# Designing a minibinder against a DUF2087 domain-containing protein

The target is a DUF2087 domain-containing protein from Alphaproteobacteria.

Target sequence: MLGMQDKTIDNALLALRKQIIRAGGKGLNHVEVLLRQRGVDMPRVMPPKRQDAAKRGHMRLLVLEALIDGPKPLTGIAEYVSARRPEIDYSVAYTRCGQCLAKLRNAGRVRREGRMWRNRR

Starting binder sequence: SNYAREFMKRLDALEKLFKEQGLDRFAKMIRRMKRALKKDSSEDTIEELLSRIKKIMKEVMKDLEAAENQ

Every structure and binding outcome here is computed from models of the complex, not measured.

## Helix 1 and the adjoining loop

Would one expect the p.Leu17His + p.Leu23Ser variant to bind less well than the starting design?

Prediction: Yes, weaker binding is expected. Hydrophobic leucines in the binder's helix 1 and the following loop become polar. Neither design settles into a reliable pose, so contacts cannot explain the difference. The start remains the working design.

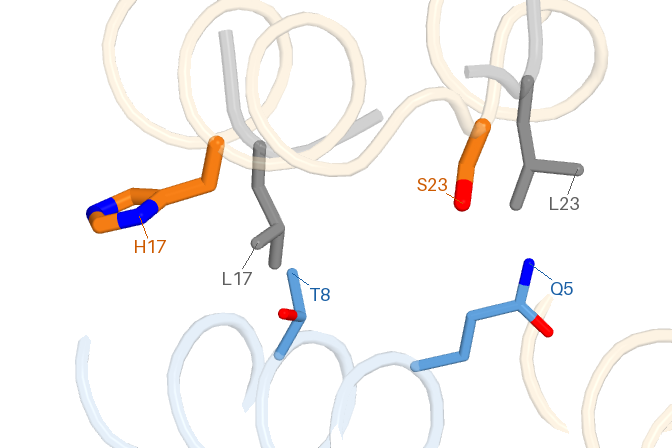
The p.Leu17His + p.Leu23Ser site near target Gln5 and Thr8, with the old binder overlaid on the new pose, old side chains gray, new ones orange and target residues blue. Here and below, any dashes link polar atoms that lie close in one sampled model; a bond that most other predictions lack is treated as absent in the text.

Does p.Arg10Phe + p.Ala13Thr improve binding?

Prediction: Yes, greatly, and this becomes the working design. A defined pose emerges, with helix 1 resting Phe10 against target Leu34 and Arg38, and Thr13 against target His30, Val33 and Leu34. Removing a positive charge near the target's arginine and covering its nonpolar surface may both help, though the replacements' effects cannot be separated.

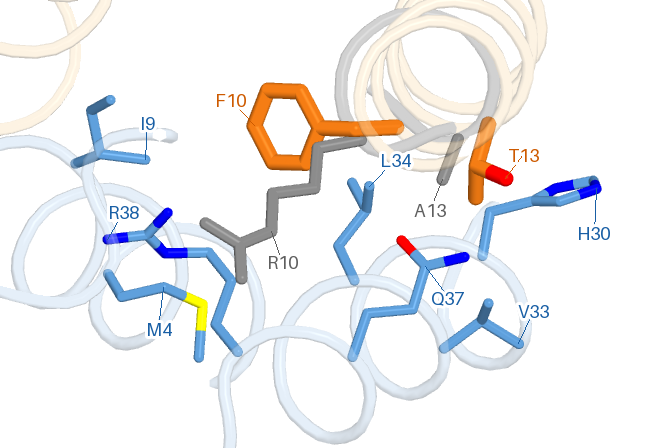
The p.Arg10Phe + p.Ala13Thr replacements with target His30, Val33, Leu34 and Arg38.

## Contacts along the three helices

Would the p.Tyr3Gln + p.Lys54Met variant lose grip on the target?

Prediction: Yes, its grip loosens, and it is set aside. In helix 1, Tyr3 lies against target Met1 and Leu2, whereas glutamine only grazes Met1. In helix 3, Met54 still touches target Asp6 and Ile9 but lacks lysine's salt bridge to Asp6. Either loss could matter.

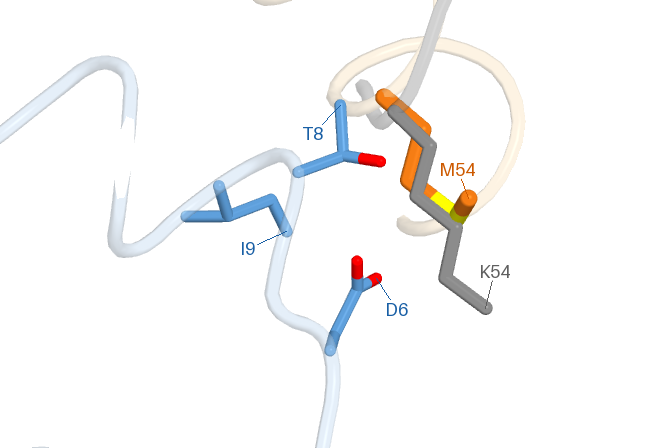
The p.Lys54Met replacement with target Asp6, Thr8 and Ile9.

Should p.Phe10Gly + p.Asp24Asn bind less well than the working design?

Prediction: No, comparable binding is expected, and the working design stands. Gly10 gives up the ring's packing on target Leu34 and Arg38. In helix 2, Asn24 loses aspartate's salt bridge to target Arg84 and its backbone hydrogen bond to target Glu65. The contacts do not explain why these losses are tolerated.

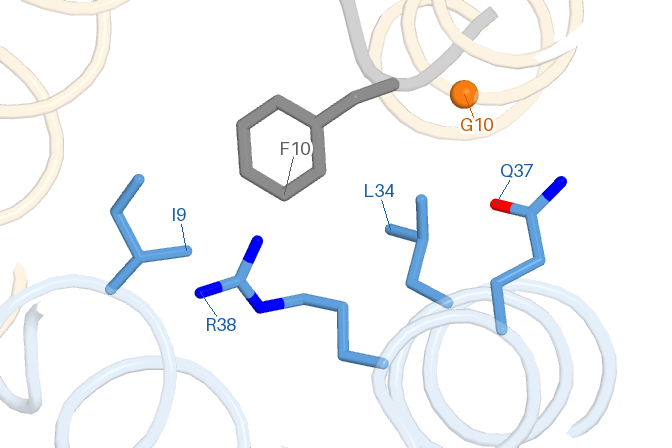
The p.Phe10Gly replacement with target Leu34, Gln37 and Arg38.

Does p.Lys54Leu + p.Glu59Met strengthen binding?

Prediction: No, it makes binding worse and is dropped. Both replacements remove charges from helix 3. Leu54 touches target Gln5 and Ile9 but cannot pair with Asp6, and Met59 loses glutamate's salt bridge to target Arg109. Nonpolar contact seems a poor substitute for these pairings.

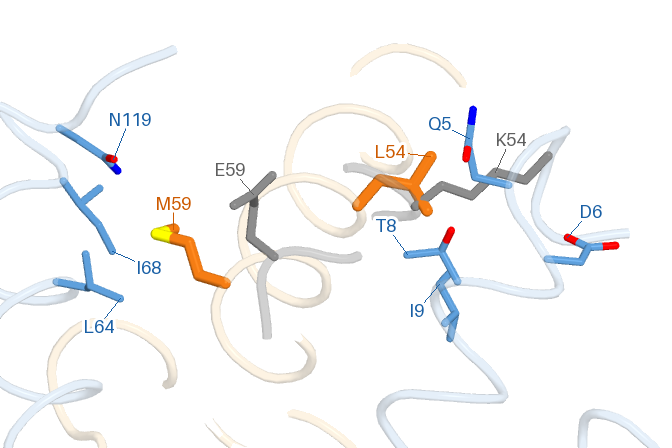
The p.Lys54Leu + p.Glu59Met replacements with nearby target residues, including Gln5, Asp6 and Ile9.

## The loop and its neighbors

If p.Leu23Met were made, would the binder's hold slacken?

Prediction: No, it tightens, giving a new working design. The binder's loop leucine nestles against target Leu61, Leu62 and Glu65, while methionine merely brushes target Leu16. The pose shifts, and backbone hydrogen bonds to target His58, Arg84 and Glu65 disappear. Methionine's flexibility may permit a different fit, but the contacts do not account for the gain.

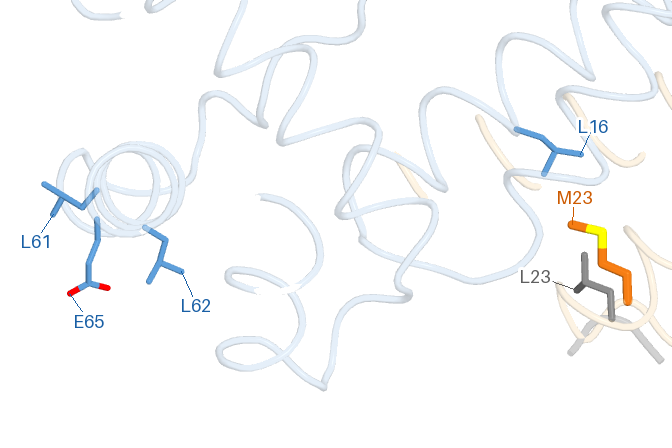
The p.Leu23Met replacement with target Leu16, Leu61, Leu62 and Glu65.

Would one anticipate weaker binding from p.Gln21Met + p.Phe26Leu?

Prediction: No, better binding is anticipated, and both replacements are kept. At the end of helix 1, Met21 retains glutamine's packing on target Leu16 and Ile20, trading a hydrogen bond to target Lys26 for a backbone bond to target His58. In helix 2, Phe26 has no stable contact, but Leu26 meets target Ile68 and bonds through its backbone to Glu65.

The pose moves again, bringing binder Met23 onto target Leu61 and restoring binder Gly22's bond to target Arg84. Flexible aliphatic side chains seem to help this turn settle in.

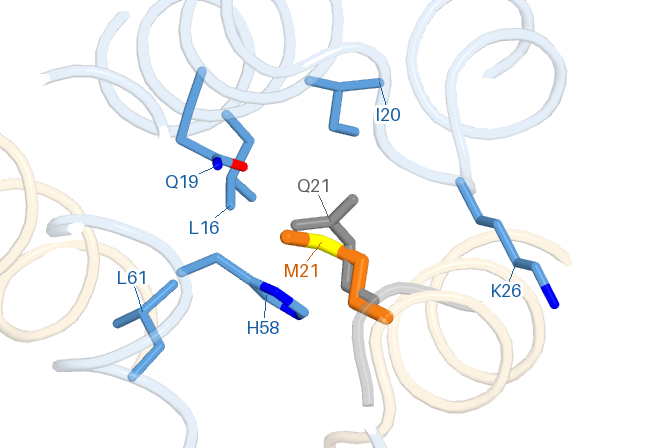
The p.Gln21Met replacement with target Leu16, Ile20, Lys26 and His58, the old binder overlaid on the new pose.

## Helix 3 and the turn into helix 2

Does p.Glu59Asp + p.Leu64Pro improve binding?

Prediction: No, binding weakens, so neither is retained. In helix 3, Leu64 sits among target Ala15, Leu16, Gln19, Gly57 and Leu61. Proline only skims Gln19 and probably distorts the helix as well. Asp59 loses what is by now a marginal contact with target Arg109, and the pose shifts.

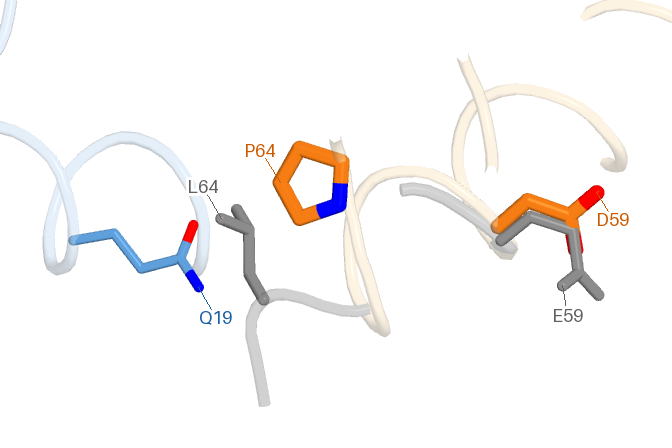
The p.Glu59Asp + p.Leu64Pro replacements with target Gln19, the old binder overlaid on the new pose.

Would p.Met23Ser + p.Arg25Gln loosen the binder's grip?

Prediction: Yes, sharply, and the variant is discarded. Loop residue Met23 now rests on target Leu61, Leu62 and Glu65. Arg25, in helix 2, lies along target Glu65 and Ile68, forms a salt bridge with Asp69 and hydrogen-bonds to Tyr80. Neither new residue holds a lasting contact, suggesting that this patch needs nonpolar bulk, a long positive side chain, or both.

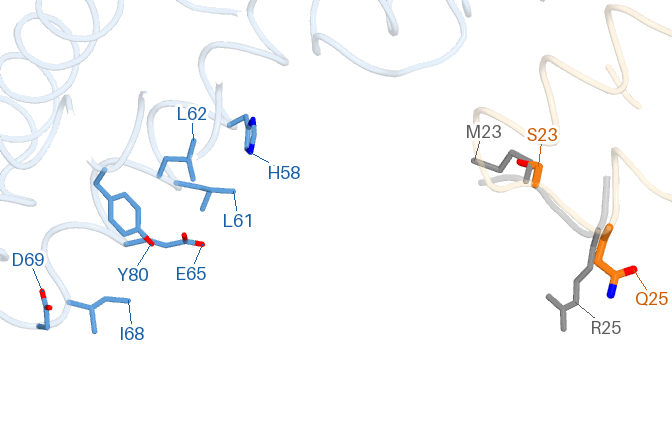
The p.Met23Ser + p.Arg25Gln replacements with target Leu61, Leu62, Glu65, Ile68, Asp69 and Tyr80.

Is p.Lys54Leu + p.Met57Phe likely to bind less well than the working design?

Prediction: Yes, much weaker binding is expected, so the working design stays. Leu54 touches target Thr8 in place of Asp6 and Ile9, again forfeiting the salt bridge. Further along helix 3, Phe57 meets target Ala12 and Leu13 as methionine does. Its rigid ring may nevertheless fit poorly, since the pose shifts and helix 1 loses contacts.

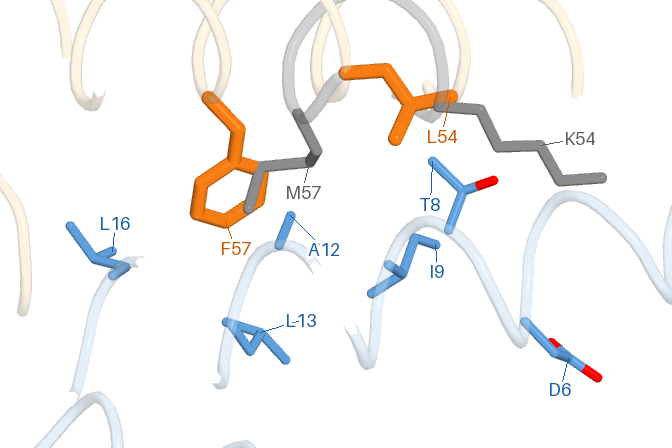
The p.Lys54Leu + p.Met57Phe replacements with target Asp6, Thr8, Ile9, Ala12 and Leu13.

Does p.Ala67Asn make for better binding?

Prediction: No, binding becomes far worse, and alanine stays. Near the end of helix 3, Ala67 tucks against target Arg56, whereas asparagine meets target Gly57. Binder Asp63 loses its salt bridge to target Arg60, and binder Val60 and Leu64 lose some packing. This single replacement suggests that a larger, polar side chain unseats the helix here.

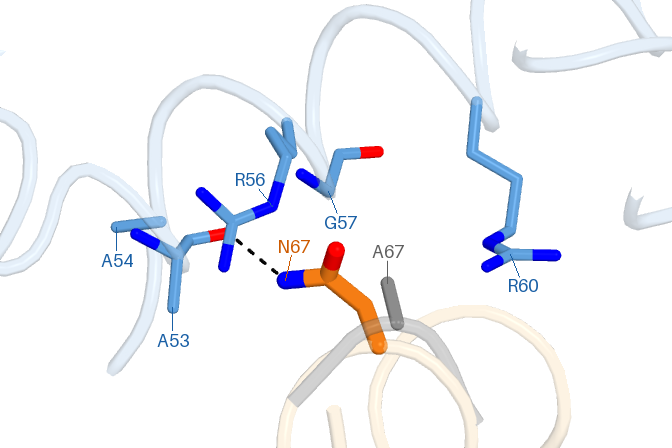
The p.Ala67Asn replacement with target Arg56, Gly57 and Arg60.

Would the p.Asp24Trp + p.Met61Phe variant lose its hold?

Prediction: Yes, its hold weakens, and it is not adopted. At the start of helix 2, Trp24 keeps the backbone bond to target Glu65 but swaps the Arg84 salt bridge for packing. In helix 3, Phe61 adds target Ala15 to methionine's contacts with Asn11 and Ala12. Because Asn24 loses that bridge in an earlier, neutral variant, aromatic bulk may matter more than charge.

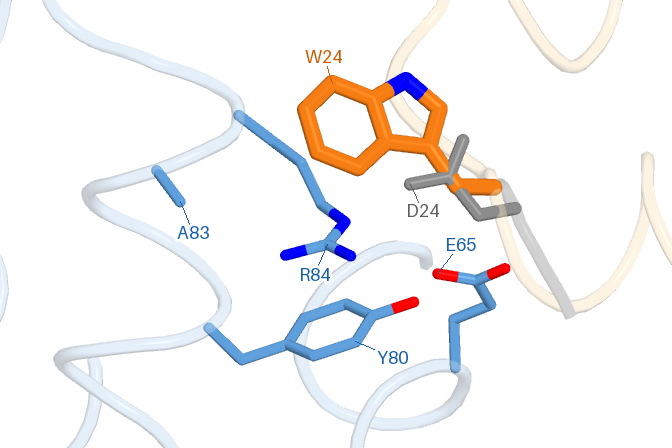
The p.Asp24Trp replacement with target Glu65, Tyr80 and Arg84.

## Around the edges of the interface

Would one expect p.Lys9Asp + p.Asp24Pro to bind more weakly?

Prediction: Yes, weaker binding is expected, and it is left behind. Position 9, in helix 1, hardly reaches target Gln37 with either charge. Pro24 loses the bonds to target Glu65 and Arg84, and binder Gly22 also releases Arg84. Asn24 shows similar losses, so proline's rigid backbone or the charge reversal may make the difference.

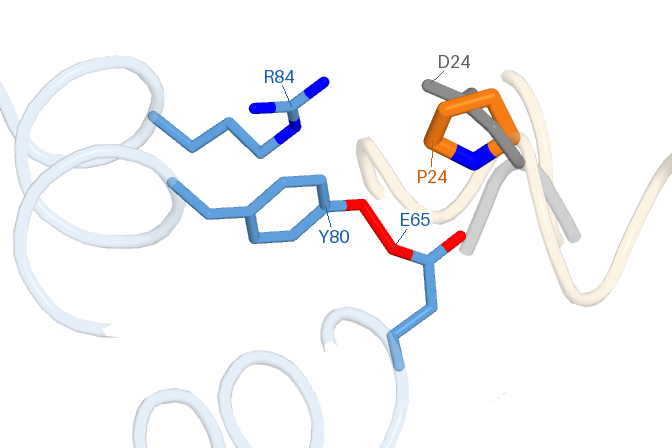
The p.Asp24Pro replacement with target Glu65, Tyr80 and Arg84.

Does p.Glu20Tyr + p.Leu64Phe improve binding?

Prediction: No, it makes binding much worse and is rejected. In helix 1, Tyr20 stays near target Lys26 and His30 but loses glutamate's hydrogen bonds to Gly27 and His30. In helix 3, Phe64 gives up target Leu16, Gly57 and Leu61 and reaches toward Lys18. The ring may be too large for leucine's niche.

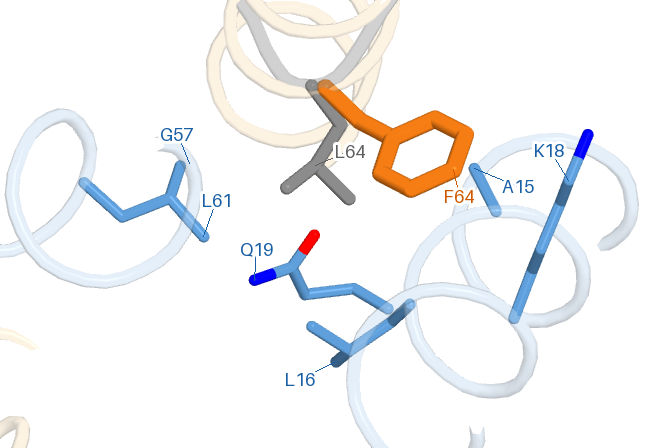
The p.Leu64Phe replacement with target Ala15, Leu16, Lys18, Gln19, Gly57 and Leu61.

With p.Phe10Ile + p.Gln70Leu, would the grip loosen?

Prediction: Yes, it loosens, leaving the working design unchanged. Ile10 keeps target Leu34 and exchanges Arg38 for Leu2. At the binder's tail, Leu70 loses glutamine's backbone bond to target Arg56 and contact with Lys103, and binder Asp63 parts from target Arg60. Given the earlier tolerance of Gly10, the tail is the likelier cause, though this is untested.

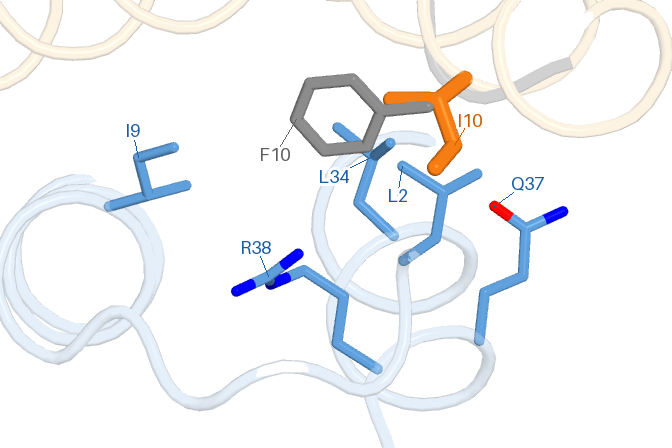
The p.Phe10Ile replacement with target Leu2, Leu34 and Arg38.

Should p.Glu20Asp + p.Met61Lys bind less well than the working design?

Prediction: No, better binding is expected, and it becomes the working design. The shorter Asp20 still contacts target Lys26 and Gly27 and hydrogen-bonds to His30, though the bond to Gly27 goes. Lys61 lies on target Asn11 and Ala12 as methionine does, and binder Ala67 gains target Arg60. These small changes do not clearly explain the improvement.

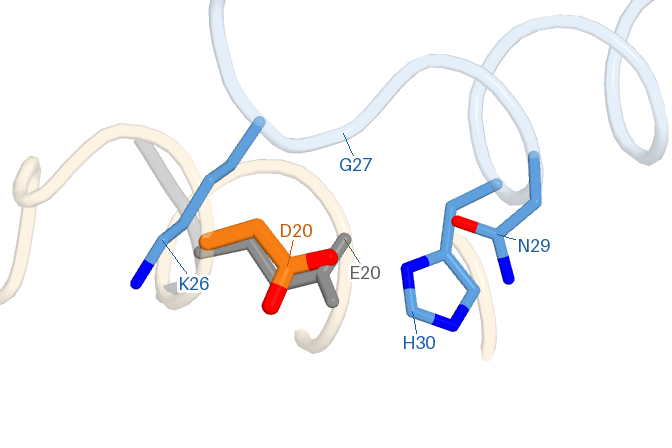
The p.Glu20Asp replacement with target Lys26, Gly27, Asn29 and His30.

Does p.Leu26Gly strengthen binding?

Prediction: No, it weakens binding greatly, so leucine stays. Glycine keeps the backbone bond to target Glu65 but leaves Ile68 without leucine's packing. Binder Met23 also loses target Leu61, and binder Asp24 loses its bond to Glu65. Leucine probably both covers a hydrophobic spot and steadies the start of helix 2.

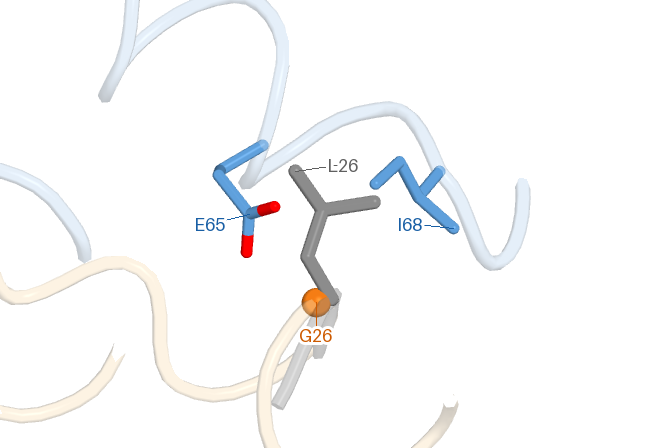
The p.Leu26Gly replacement with target Glu65 and Ile68.

## What this target asks of a binder

The best design overall carries p.Arg10Phe + p.Ala13Thr + p.Glu20Asp + p.Gln21Met + p.Leu23Met + p.Phe26Leu + p.Met61Lys. It has a confidently modeled interface and is predicted to bind far better than the start.

Final binder sequence: SNYAREFMKFLDTLEKLFKDMGMDRLAKMIRRMKRALKKDSSEDTIEELLSRIKKIMKEVKKDLEAAENQ

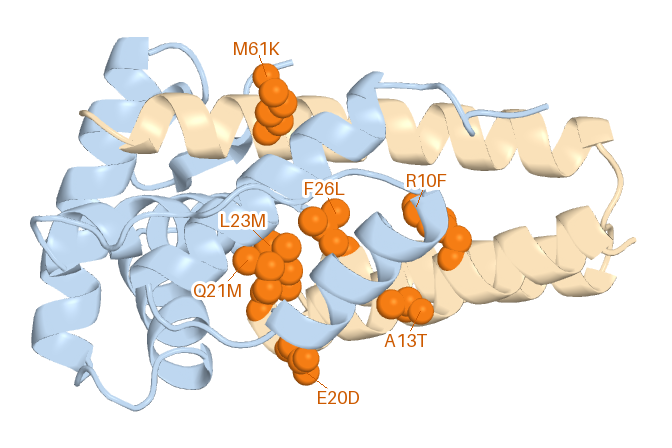
The whole final complex, with the target pale blue, the binder pale orange and side chains that differ from the start as orange spheres.

The predictions favor a binder whose loop and helix 2 sit against target Leu61, Glu65 and Ile68. Single replacements support methionine at binder position 23 and leucine at 26. Paired ones suggest methionine at 21 and arginine at 25, the latter reaching target Asp69 and Tyr80.

On helix 3, they favor a small alanine at 67. With less certainty, they favor leucine at 64, flexible side chains at 57 and 61, and Lys54 opposite target Asp6. On helix 1, Phe10 and Thr13 together establish the pose around target Leu34, although the ring may be dispensable, and an acidic residue at 20 suits target His30.

The predictions argue against glycine at 26 and asparagine at 67. From paired replacements, they also caution against serine at 23, uncharged residues at 54, proline at 24 or 64, and aromatic rings at 20, 24, 57, 61 or 64.